The target was a rhodanese-like domain-containing protein from Pseudomonadota.

Target sequence: MSKSSAERVAAAKAEIESVDVETAKGLIGNNRYVFVDVRDSAELEAGKIPGSVHSHRGGLEFALDAASDFRNPELTGGRTLVMVCGSGGRAALATKLAIEFGHPAVCLEGGMKAWIGADGPLSGA

Starting nanobody, numbered sequentially along its chain: QVQLQESGGGLVQAGGSLRLSCAVSGITDNIKVMYWYRQAPGKQRELVAIILIGGNTNYADSAKGRFTISRDNTKNTVYLQMDNLKPEDTAVYYCNALKNLVEYWGQGTQVTVSS

Predicted complex (target, then binder):
Amino acid sequence: MSKSSAERVAAAKAEIESVDVETAKGLIGNNRYVFVDVRDSAELEAGKIPGSVHSHRGGLEFALDAASDFRNPELTGGRTLVMVCGSGGRAALATKLAIEFGHPAVCLEGGMKAWIGADGPLSGA
Amino acid sequence: QVQLQESGGGLVQAGGSLRLSCAVSGITDNIKVMYWYRQAPGKQRELVAIILIGGNTNYADSAKGRFTISRDNTKNTVYLQMDNLKPEDTAVYYCNALKNLVEYWGQGTQVTVSS
């Protein structure tokens, strides 16, 4: 039985923790957390969360795998991953994936759309 | 106010077993994701195991095959069964939860594995 993308996102959200934008703003500069932007590179041209690590969704399984030659040390160092995408769907799936690789992770509710709409700080714009 | 309380630590010989408990209080529903961490003297705190509210689990490589995380949602309690213990498992063990990004940590329970 195949699931739609919406069903997959909903299932992931039912089992993970999410964080709203106002709470997430307070995490900037907190070394226990790292924002992980899973959008495509072109999407970052309009700005990103200060200090975030870019790890495109298509390569994320390899970036999260501490045993992979393609691992990203910024994702595998034990910090809690705050997963970010445009509107939250990709980030919810990425959060579930990160937990399955053994990393603590939460999802930014509403993604960059919500972040920008709440006047969240940006870099690279 | 959410509080986490670990118990079950102690002194055990190598090859032995311990069962740690983490009781969660101050909440009316269950925490979706619960974590066990440990910190050995002079080392950074490291993740040991994760359990989701639906029962799905994951383990650090050092714990795989020897440790089992479980939860009893009726008691709002998370457990860490530790088997075949080794001296390198000696550490203070902490349970941890994030709820709306507020981090909650227990005070920790000491596990000491003698050779």

All structures and outcomes described here were predicted by computation, and none was measured.

## Mutant 1: L98S+L101F

Both mutations fell in the nanobody's CDR3, where Leu98 rested on target Val106 and Leu101 lay against target Val19, Thr23, Leu27 and Val106. The mutant was predicted to bind more weakly than the starting design, which remained the reference, the best design so far. No reliable binding pose emerged. Serine may have been too small and polar for this hydrophobic patch, or phenylalanine too bulky.

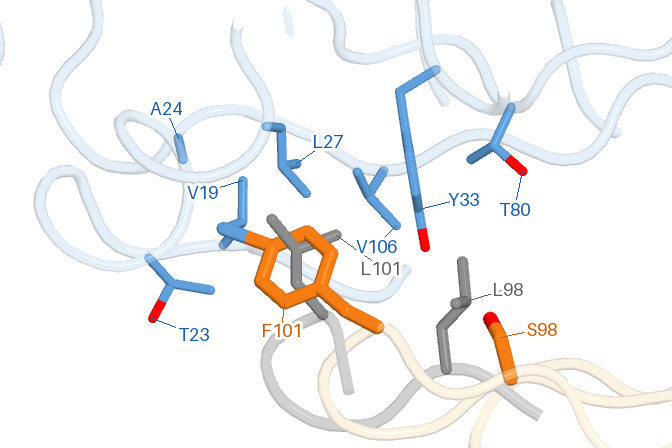
L98S+L101F near target Val19, Thr23, Leu27 and Val106, with old side chains gray, new ones orange and target residues blue. Throughout, dashed lines are the polar contacts of just the one model drawn; the text goes by what most predictions agree on, which may be fewer bonds.

## Mutant 2: K32Q+N100W

Lys32 in CDR1 touched target Ile16 and Glu17, hydrogen-bonded to the backbone of target Lys13, and bonded to Glu17 through its own backbone. Asn100 in CDR3 only grazed the target around Glu17 to Thr23. This mutant probably bound far worse than the reference, according to the model. Its placement was uncertain, so the lost positive charge and the added bulk were both possible causes.

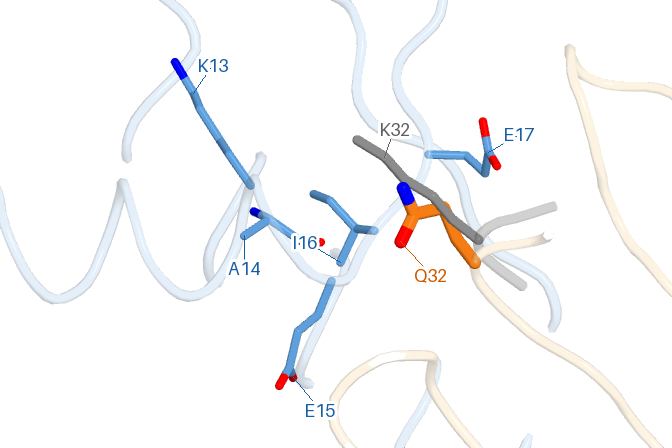
K32Q beside the target stretch from Lys13 to Glu17.

## Mutant 3: K32E+E103V

This pair reversed the charge of binder Lys32, next to target Glu17, and replaced CDR3 Glu103, which formed a salt bridge with target Arg32 and a hydrogen bond with target Tyr33. Following K32E+E103V, the nanobody was expected to bind more weakly than the reference. The new contacts could not be established, although repulsion from target Glu15 and Glu17 was plausible.

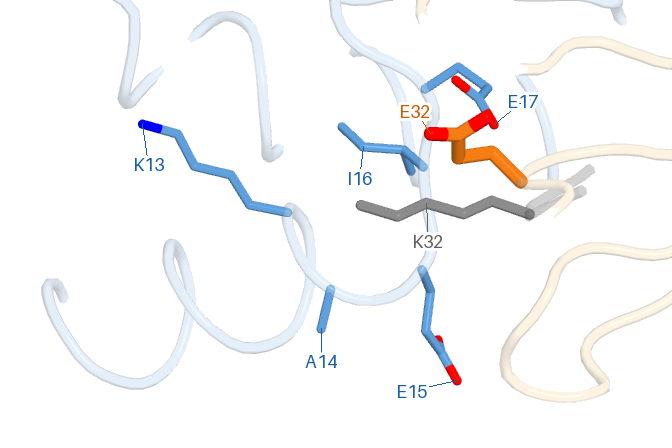
K32E, laid onto the reference pose, near target Lys13, Glu15 and Glu17.

## Mutant 4: N30S+L52R

Asn30 in CDR1 had no consistent partner, whereas Leu52 in CDR2 touched target Glu15, Lys96 and Ile99. For predicted binding, N30S+L52R was harmful. The model did not settle on a pose. Arginine may have been a poor substitute for a compact hydrophobic residue so near the positive charge of target Lys96.

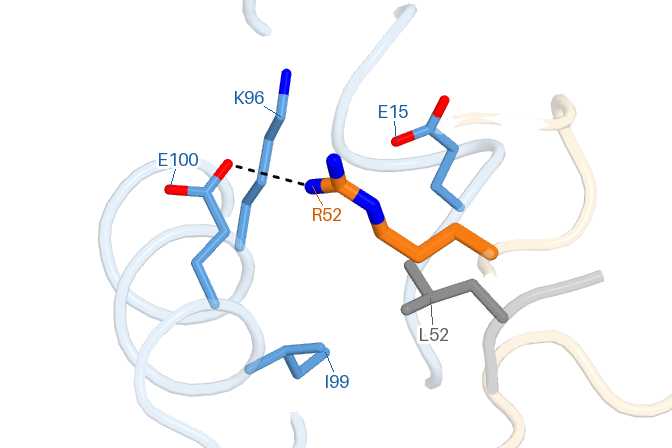
L52R among target Glu15, Lys96, Ile99 and Glu100.

## Mutant 5: I31K+I53A

Ile31 in CDR1 brushed target Glu17, and Ile53 in CDR2 leaned on target Glu15. In the prediction, the mutant looked like a worse binder than the reference, still the starting design. With no dependable structure, there were no contacts to explain the result, but adding a lysine near an acidic residue evidently did not guarantee a gain.

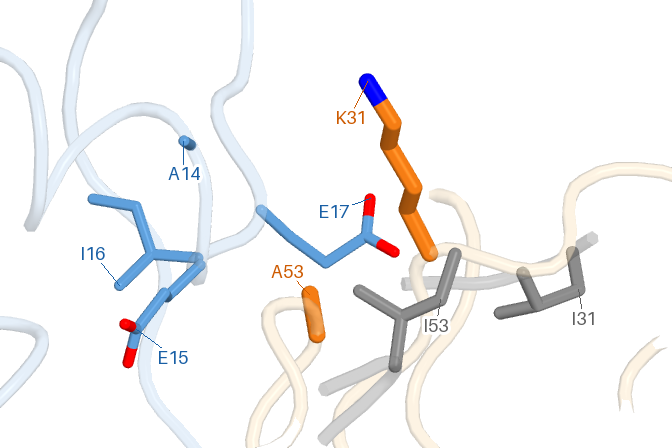
I31K+I53A alongside target Ala14, Glu15, Ile16 and Glu17.

## Mutant 6: Y35F+G54T

Tyr35 in CDR1 lay against target Pro104, while Gly54 in CDR2 scarcely reached target Glu15. The mutant was predicted to show stronger binding, and it became the reference.

Binder Phe35 now sat on target Ile99 and Gly102, and binder Thr54 touched and hydrogen-bonded to target Glu15. Framework Leu47 also reached target Gly102, although binder Asn58 lost its bond to the backbone of target Glu100. Removing the ring's hydroxyl may have allowed a better fit, and threonine supplied a polar side chain where there had been none. Either could have produced the gain.

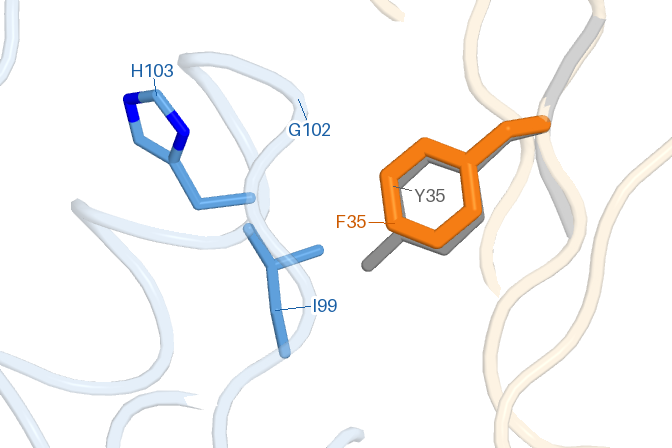
Y35F near target Ile99, Gly102 and His103, with the old binder laid onto the new pose.

## Mutant 7: L52G+I53L

In the new reference, CDR2 Leu52 rested on target Glu15, and its neighbor Ile53 skimmed target Ala14 and Glu15. The mutant probably bound far worse, judging by the prediction, and could not be placed reliably. Glycine removed a contacting side chain and may have loosened the loop, though the change at position 53 could also have contributed.

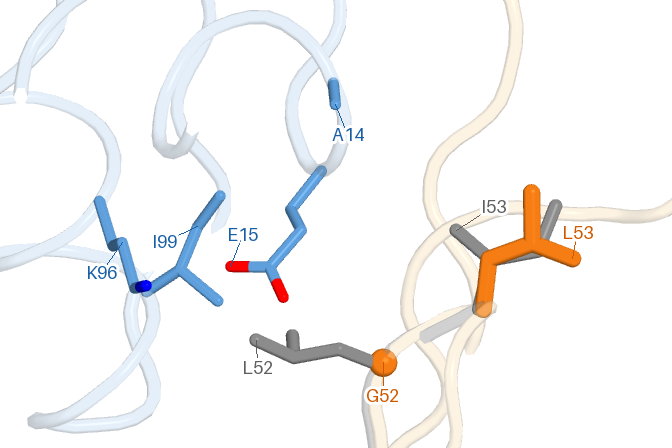
L52G+I53L, laid onto the reference pose, near target Ala14, Glu15, Lys96 and Ile99.

## Mutant 8: V33R+I53Y

Val33 in CDR1 made a hydrophobic contact with target Ile99, while binder Ile53 sat at the fringe near target Ala14 and Glu15. Following V33R+I53Y, the nanobody was computed to bind much more weakly than the reference. No trustworthy pose was found. Both replacements were larger, and a long, charged arginine may have fitted particularly badly against target Ile99.

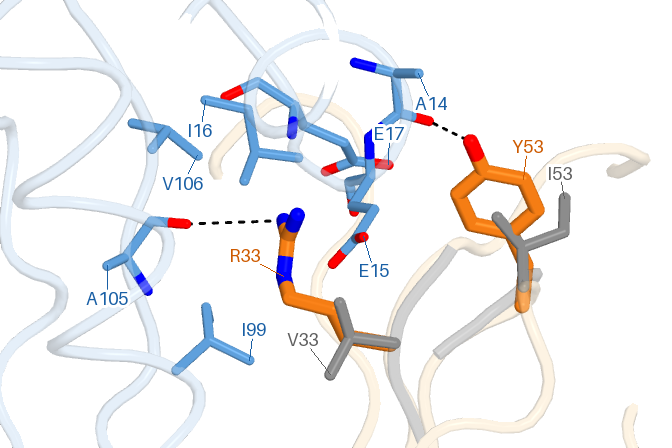
V33R+I53Y with target Ala14, Glu15, Glu17 and Ile99.

## Mutant 9: L52N+L101S

Two binder leucines became polar residues. Leu52 had touched target Glu15, and Leu101 had nestled among target Val19, Leu27, Tyr33 and Val106, its backbone bonding to that tyrosine. For modelled binding, the pair was very harmful. The binding geometry was unresolved, but a loss of hydrophobic contact in both CDR2 and CDR3 was a reasonable inference.

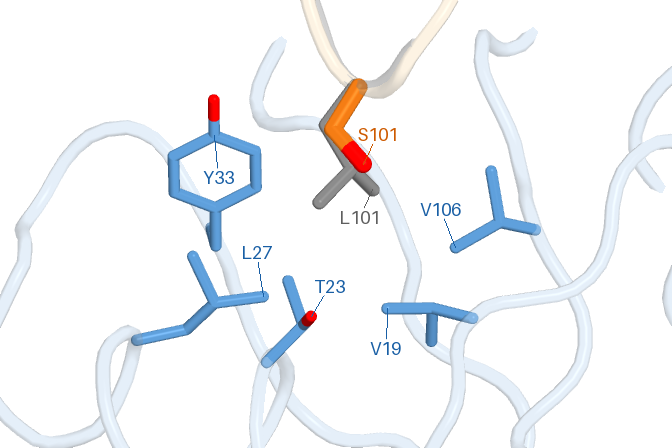
L101S, laid onto the reference pose, near target Val19, Leu27, Tyr33 and Val106.

## Mutant 10: K32L+L101Y

Binder Lys32 lay along target Glu15 and Ile16 and bonded to the Ile16 backbone, while binder Leu101 occupied the patch around target Val19 and Val106. The mutant looked like a far worse binder than the reference in the model, which gave it no firm position. Leucine could not offer lysine's charge or side-chain hydrogen bonds, and tyrosine may have crowded the patch.

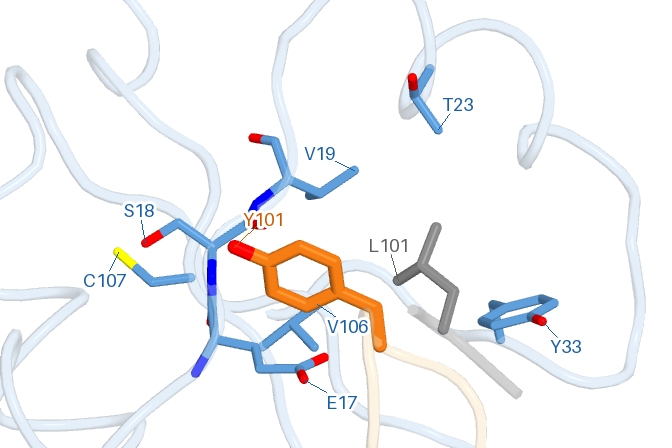
L101Y near target Val19, Thr23, Tyr33 and Val106.

## Mutant 11: V33E+I50H

Val33 in CDR1 and Ile50 in CDR2 both pressed on target Ile99, with Ile50 also reaching target Glu100. The mutant was expected to show much weaker binding than the reference.

Both new residues kept those contacts. Binder Glu33 even added a hydrogen bond to the backbone of target Glu17, and binder Asn58 regained its bond to target Glu100. Presumably these bonds did not repay the cost of stripping water from polar groups beside a hydrophobic side chain.

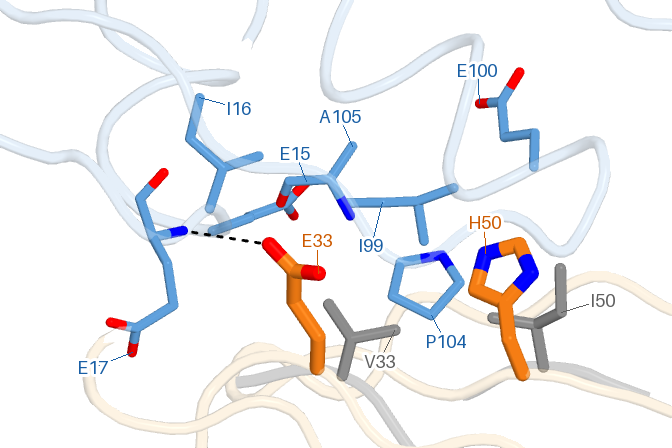
V33E+I50H around target Glu17, Ile99 and Glu100.

## Mutant 12: F35Y+E103D

This pair restored the hydroxyl to binder Phe35, which sat on target Ile99 and Gly102, and shortened binder Glu103, which touched target Pro104. The modelled mutant probably bound worse than the reference.

The nanobody shifted: its Tyr35 returned to target Pro104, and its Asp103 formed a salt bridge with target Arg32 and a hydrogen bond with target Tyr33. Meanwhile, binder Val33 left target Ile99, and framework Tyr37 and Leu47 lost hold of target Gly102. The resemblance to the starting contacts suggested that tyrosine favored that earlier arrangement, though its effect was not isolated.

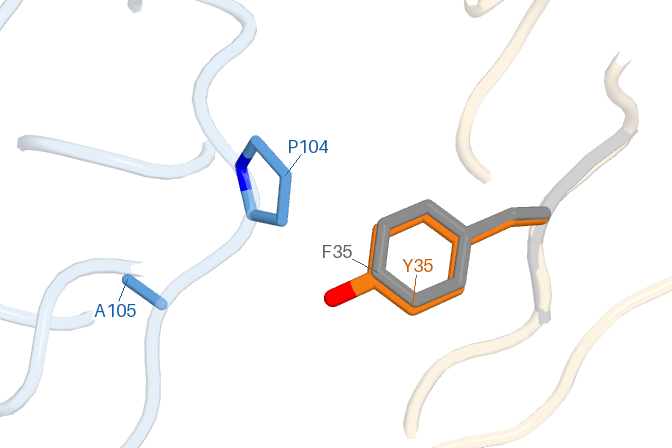
F35Y near target Pro104 and Ala105, with the old binder laid onto the new pose.

## Mutant 13: F35V+E103Q

Here binder Phe35, on target Ile99 and Gly102, was made smaller, and binder Glu103, on target Pro104, was made neutral. Following F35V+E103Q, the nanobody was predicted to bind more strongly, and it became the reference.

Binder Val35 made no lasting contact. Binder Gln103 stayed on target Pro104 and hydrogen-bonded to the backbone of target Gly78, while binder Asn58 recovered its bond to target Glu100. Unlike glutamate, glutamine can donate a hydrogen bond to a backbone carbonyl, which may have outweighed the loss of the ring.

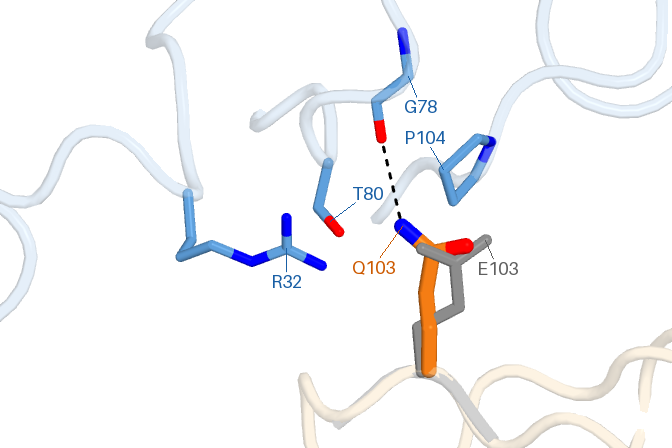
E103Q with target Arg32, Gly78, Thr80 and Pro104.

## Mutant 14: V35F+N56K

Binder Val35 lacked a steady partner, and Asn56 in CDR2 hydrogen-bonded to target Glu15. For predicted binding, V35F+N56K was highly beneficial, and both mutations entered the reference.

The restored ring covered target Ile99, Gly102, His103 and Pro104. Binder Lys56 formed a salt bridge with target Glu100 despite the nearby positive charge of target Lys96. In CDR3, the Leu101 backbone gained a bond to target Glu17, and Gln103 gained one to target Thr80. Fuller packing and the new charge pair may both have helped, but their shares could not be separated.

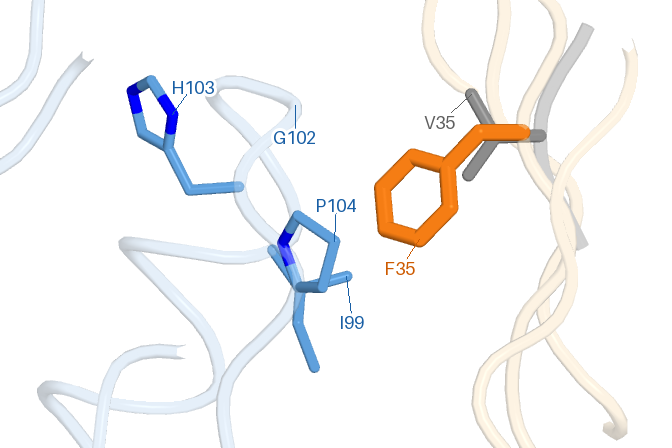
V35F against target Ile99, Gly102, His103 and Pro104.

## Mutant 15: K56E+L101R

Binder Lys56 paired with target Glu100, and binder Leu101 touched target Val19, Tyr33 and Val106. The computed mutant looked like a worse binder than the reference.

Binder Glu56 formed a salt bridge with target Lys96 but lay close to the like charges of target Glu15 and Glu100. Binder Arg101 kept the backbone bonds, yet exchanged the two target valines for Thr23 and Leu27. Repulsion, poorer hydrophobic packing or both could have explained the decline.

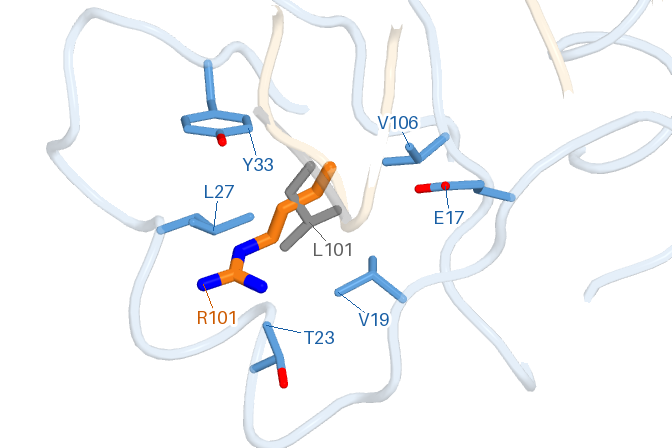
L101R among target Val19, Thr23, Leu27, Tyr33 and Val106.

## Mutant 16: I50T+N100P

Binder Ile50 rested on target Ile99 and Glu100, and the backbone of binder Asn100 bonded to target Glu17. The mutant was predicted to show far weaker binding than the reference.

Binder Thr50 traded that packing for a bond to the backbone of target Ile99. Binder Pro100 touched target Glu17, but both it and the neighboring Leu101 lacked their former backbone bonds there. Binder Phe35 also lost target His103 and Pro104. Proline, rigid and without an amide hydrogen, may have disrupted the backbone pairing while threonine reduced hydrophobic contact.

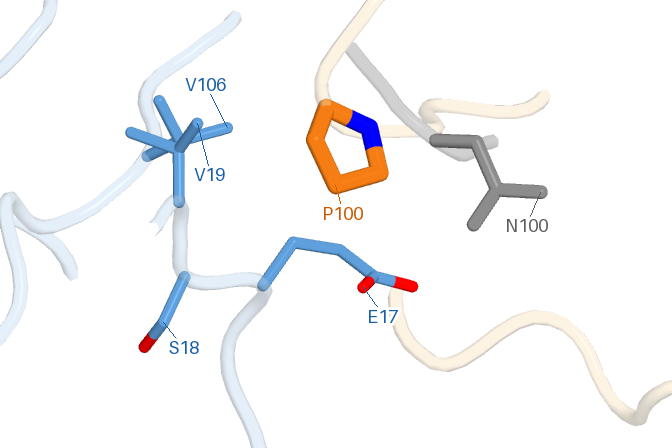
N100P beside target Glu17, Ser18, Val19 and Val106.

## Mutant 17: V33D+I50V

Binder Val33 and Ile50 shared target Ile99, and Ile50 also touched target Glu100. By the prediction, this mutant probably bound far worse than the reference.

Binder Asp33 remained against target Ile99, while the shorter Val50 reached only target Glu100, and binder Thr54 lost its bond to target Glu15. As with V33E+I50H, an acid beside a hydrophobic residue was a likely cost, although position 50 changed in both mutants too.

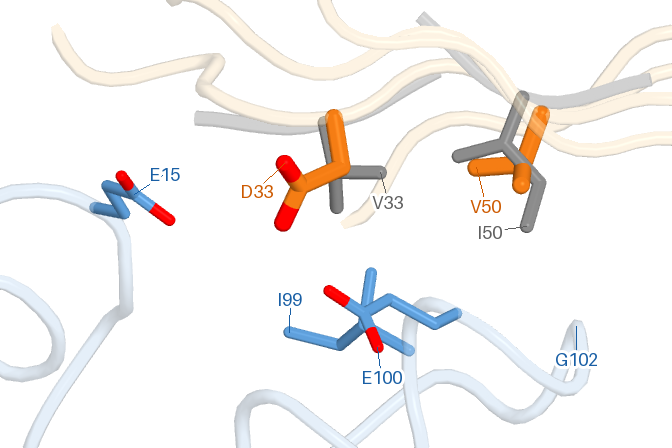
V33D+I50V near target Glu15, Ile99, Glu100 and Gly102.

## Mutant 18: F35W+L101F

Two binder residues were enlarged: Phe35, on target Ile99 and Gly102 to Pro104, and Leu101, on target Val19, Tyr33 and Val106. Following F35W+L101F, the nanobody was expected to bind more weakly than the reference.

Binder Trp35 bonded to the backbone of target Ile99 but lost target His103, and binder Asn58 lost its bond to target Glu100. Binder Phe101, like arginine before it, left the target valines for Thr23 and Leu27. The larger rings may have matched these surfaces less closely.

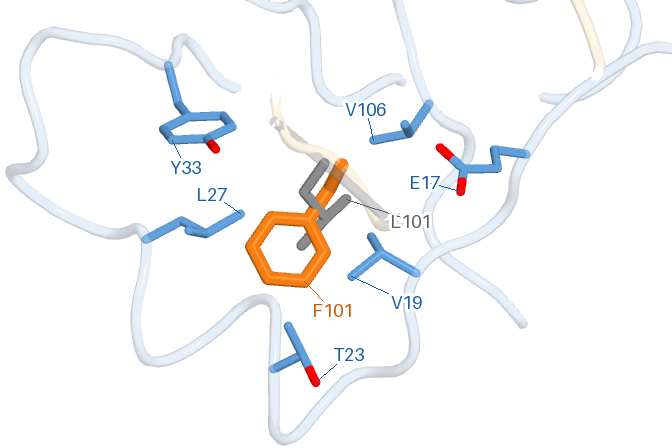
L101F among target Val19, Thr23, Leu27, Tyr33 and Val106.

## What the predictions favored

The best design was mutant 14, which carried Y35F+G54T+N56K+E103Q relative to the start. It was predicted to bind far better than the starting nanobody, and its interface was modelled with confidence.

Final sequence: QVQLQESGGGLVQAGGSLRLSCAVSGITDNIKVMFWYRQAPGKQRELVAIILITGKTNYADSAKGRFTISRDNTKNTVYLQMDNLKPEDTAVYYCNALKNLVQYWGQGTQVTVSS

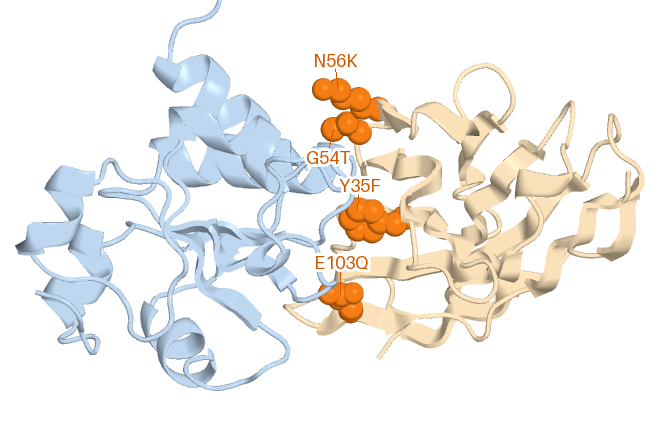
The final complex, with the target pale blue, the nanobody pale orange and the side chains of Y35F+G54T+N56K+E103Q as orange spheres.

Because mutations came in pairs, preferences at single positions remained inferences. The predictions favored hydrophobic cover for the target stretch from Ile99 to Pro104, supplied by binder Val33, Phe35 and Ile50, with framework Tyr37 and Leu47 holding target Gly102. In CDR3 they favored Leu98 on target Pro104 and Ala105, and Leu101 on target Val19, Tyr33 and Val106.

Around these patches, the favored design engaged target Glu15 and Ile16 through Lys32, Leu52 and a hydrogen-bonding Thr54, and target Glu100 through a positive Lys56 and a polar Asn58. Its neutral Gln103 bonded to target Gly78 and Thr80, and its backbone at positions 100 and 101 paired with target Glu17.

The predictions disfavored mutants that put a charge at binder position 33 or proline at 100, or that replaced Lys32, Ile50, Leu52 or Leu101. An added hydrogen bond or salt bridge was often not enough when hydrophobic fit suffered.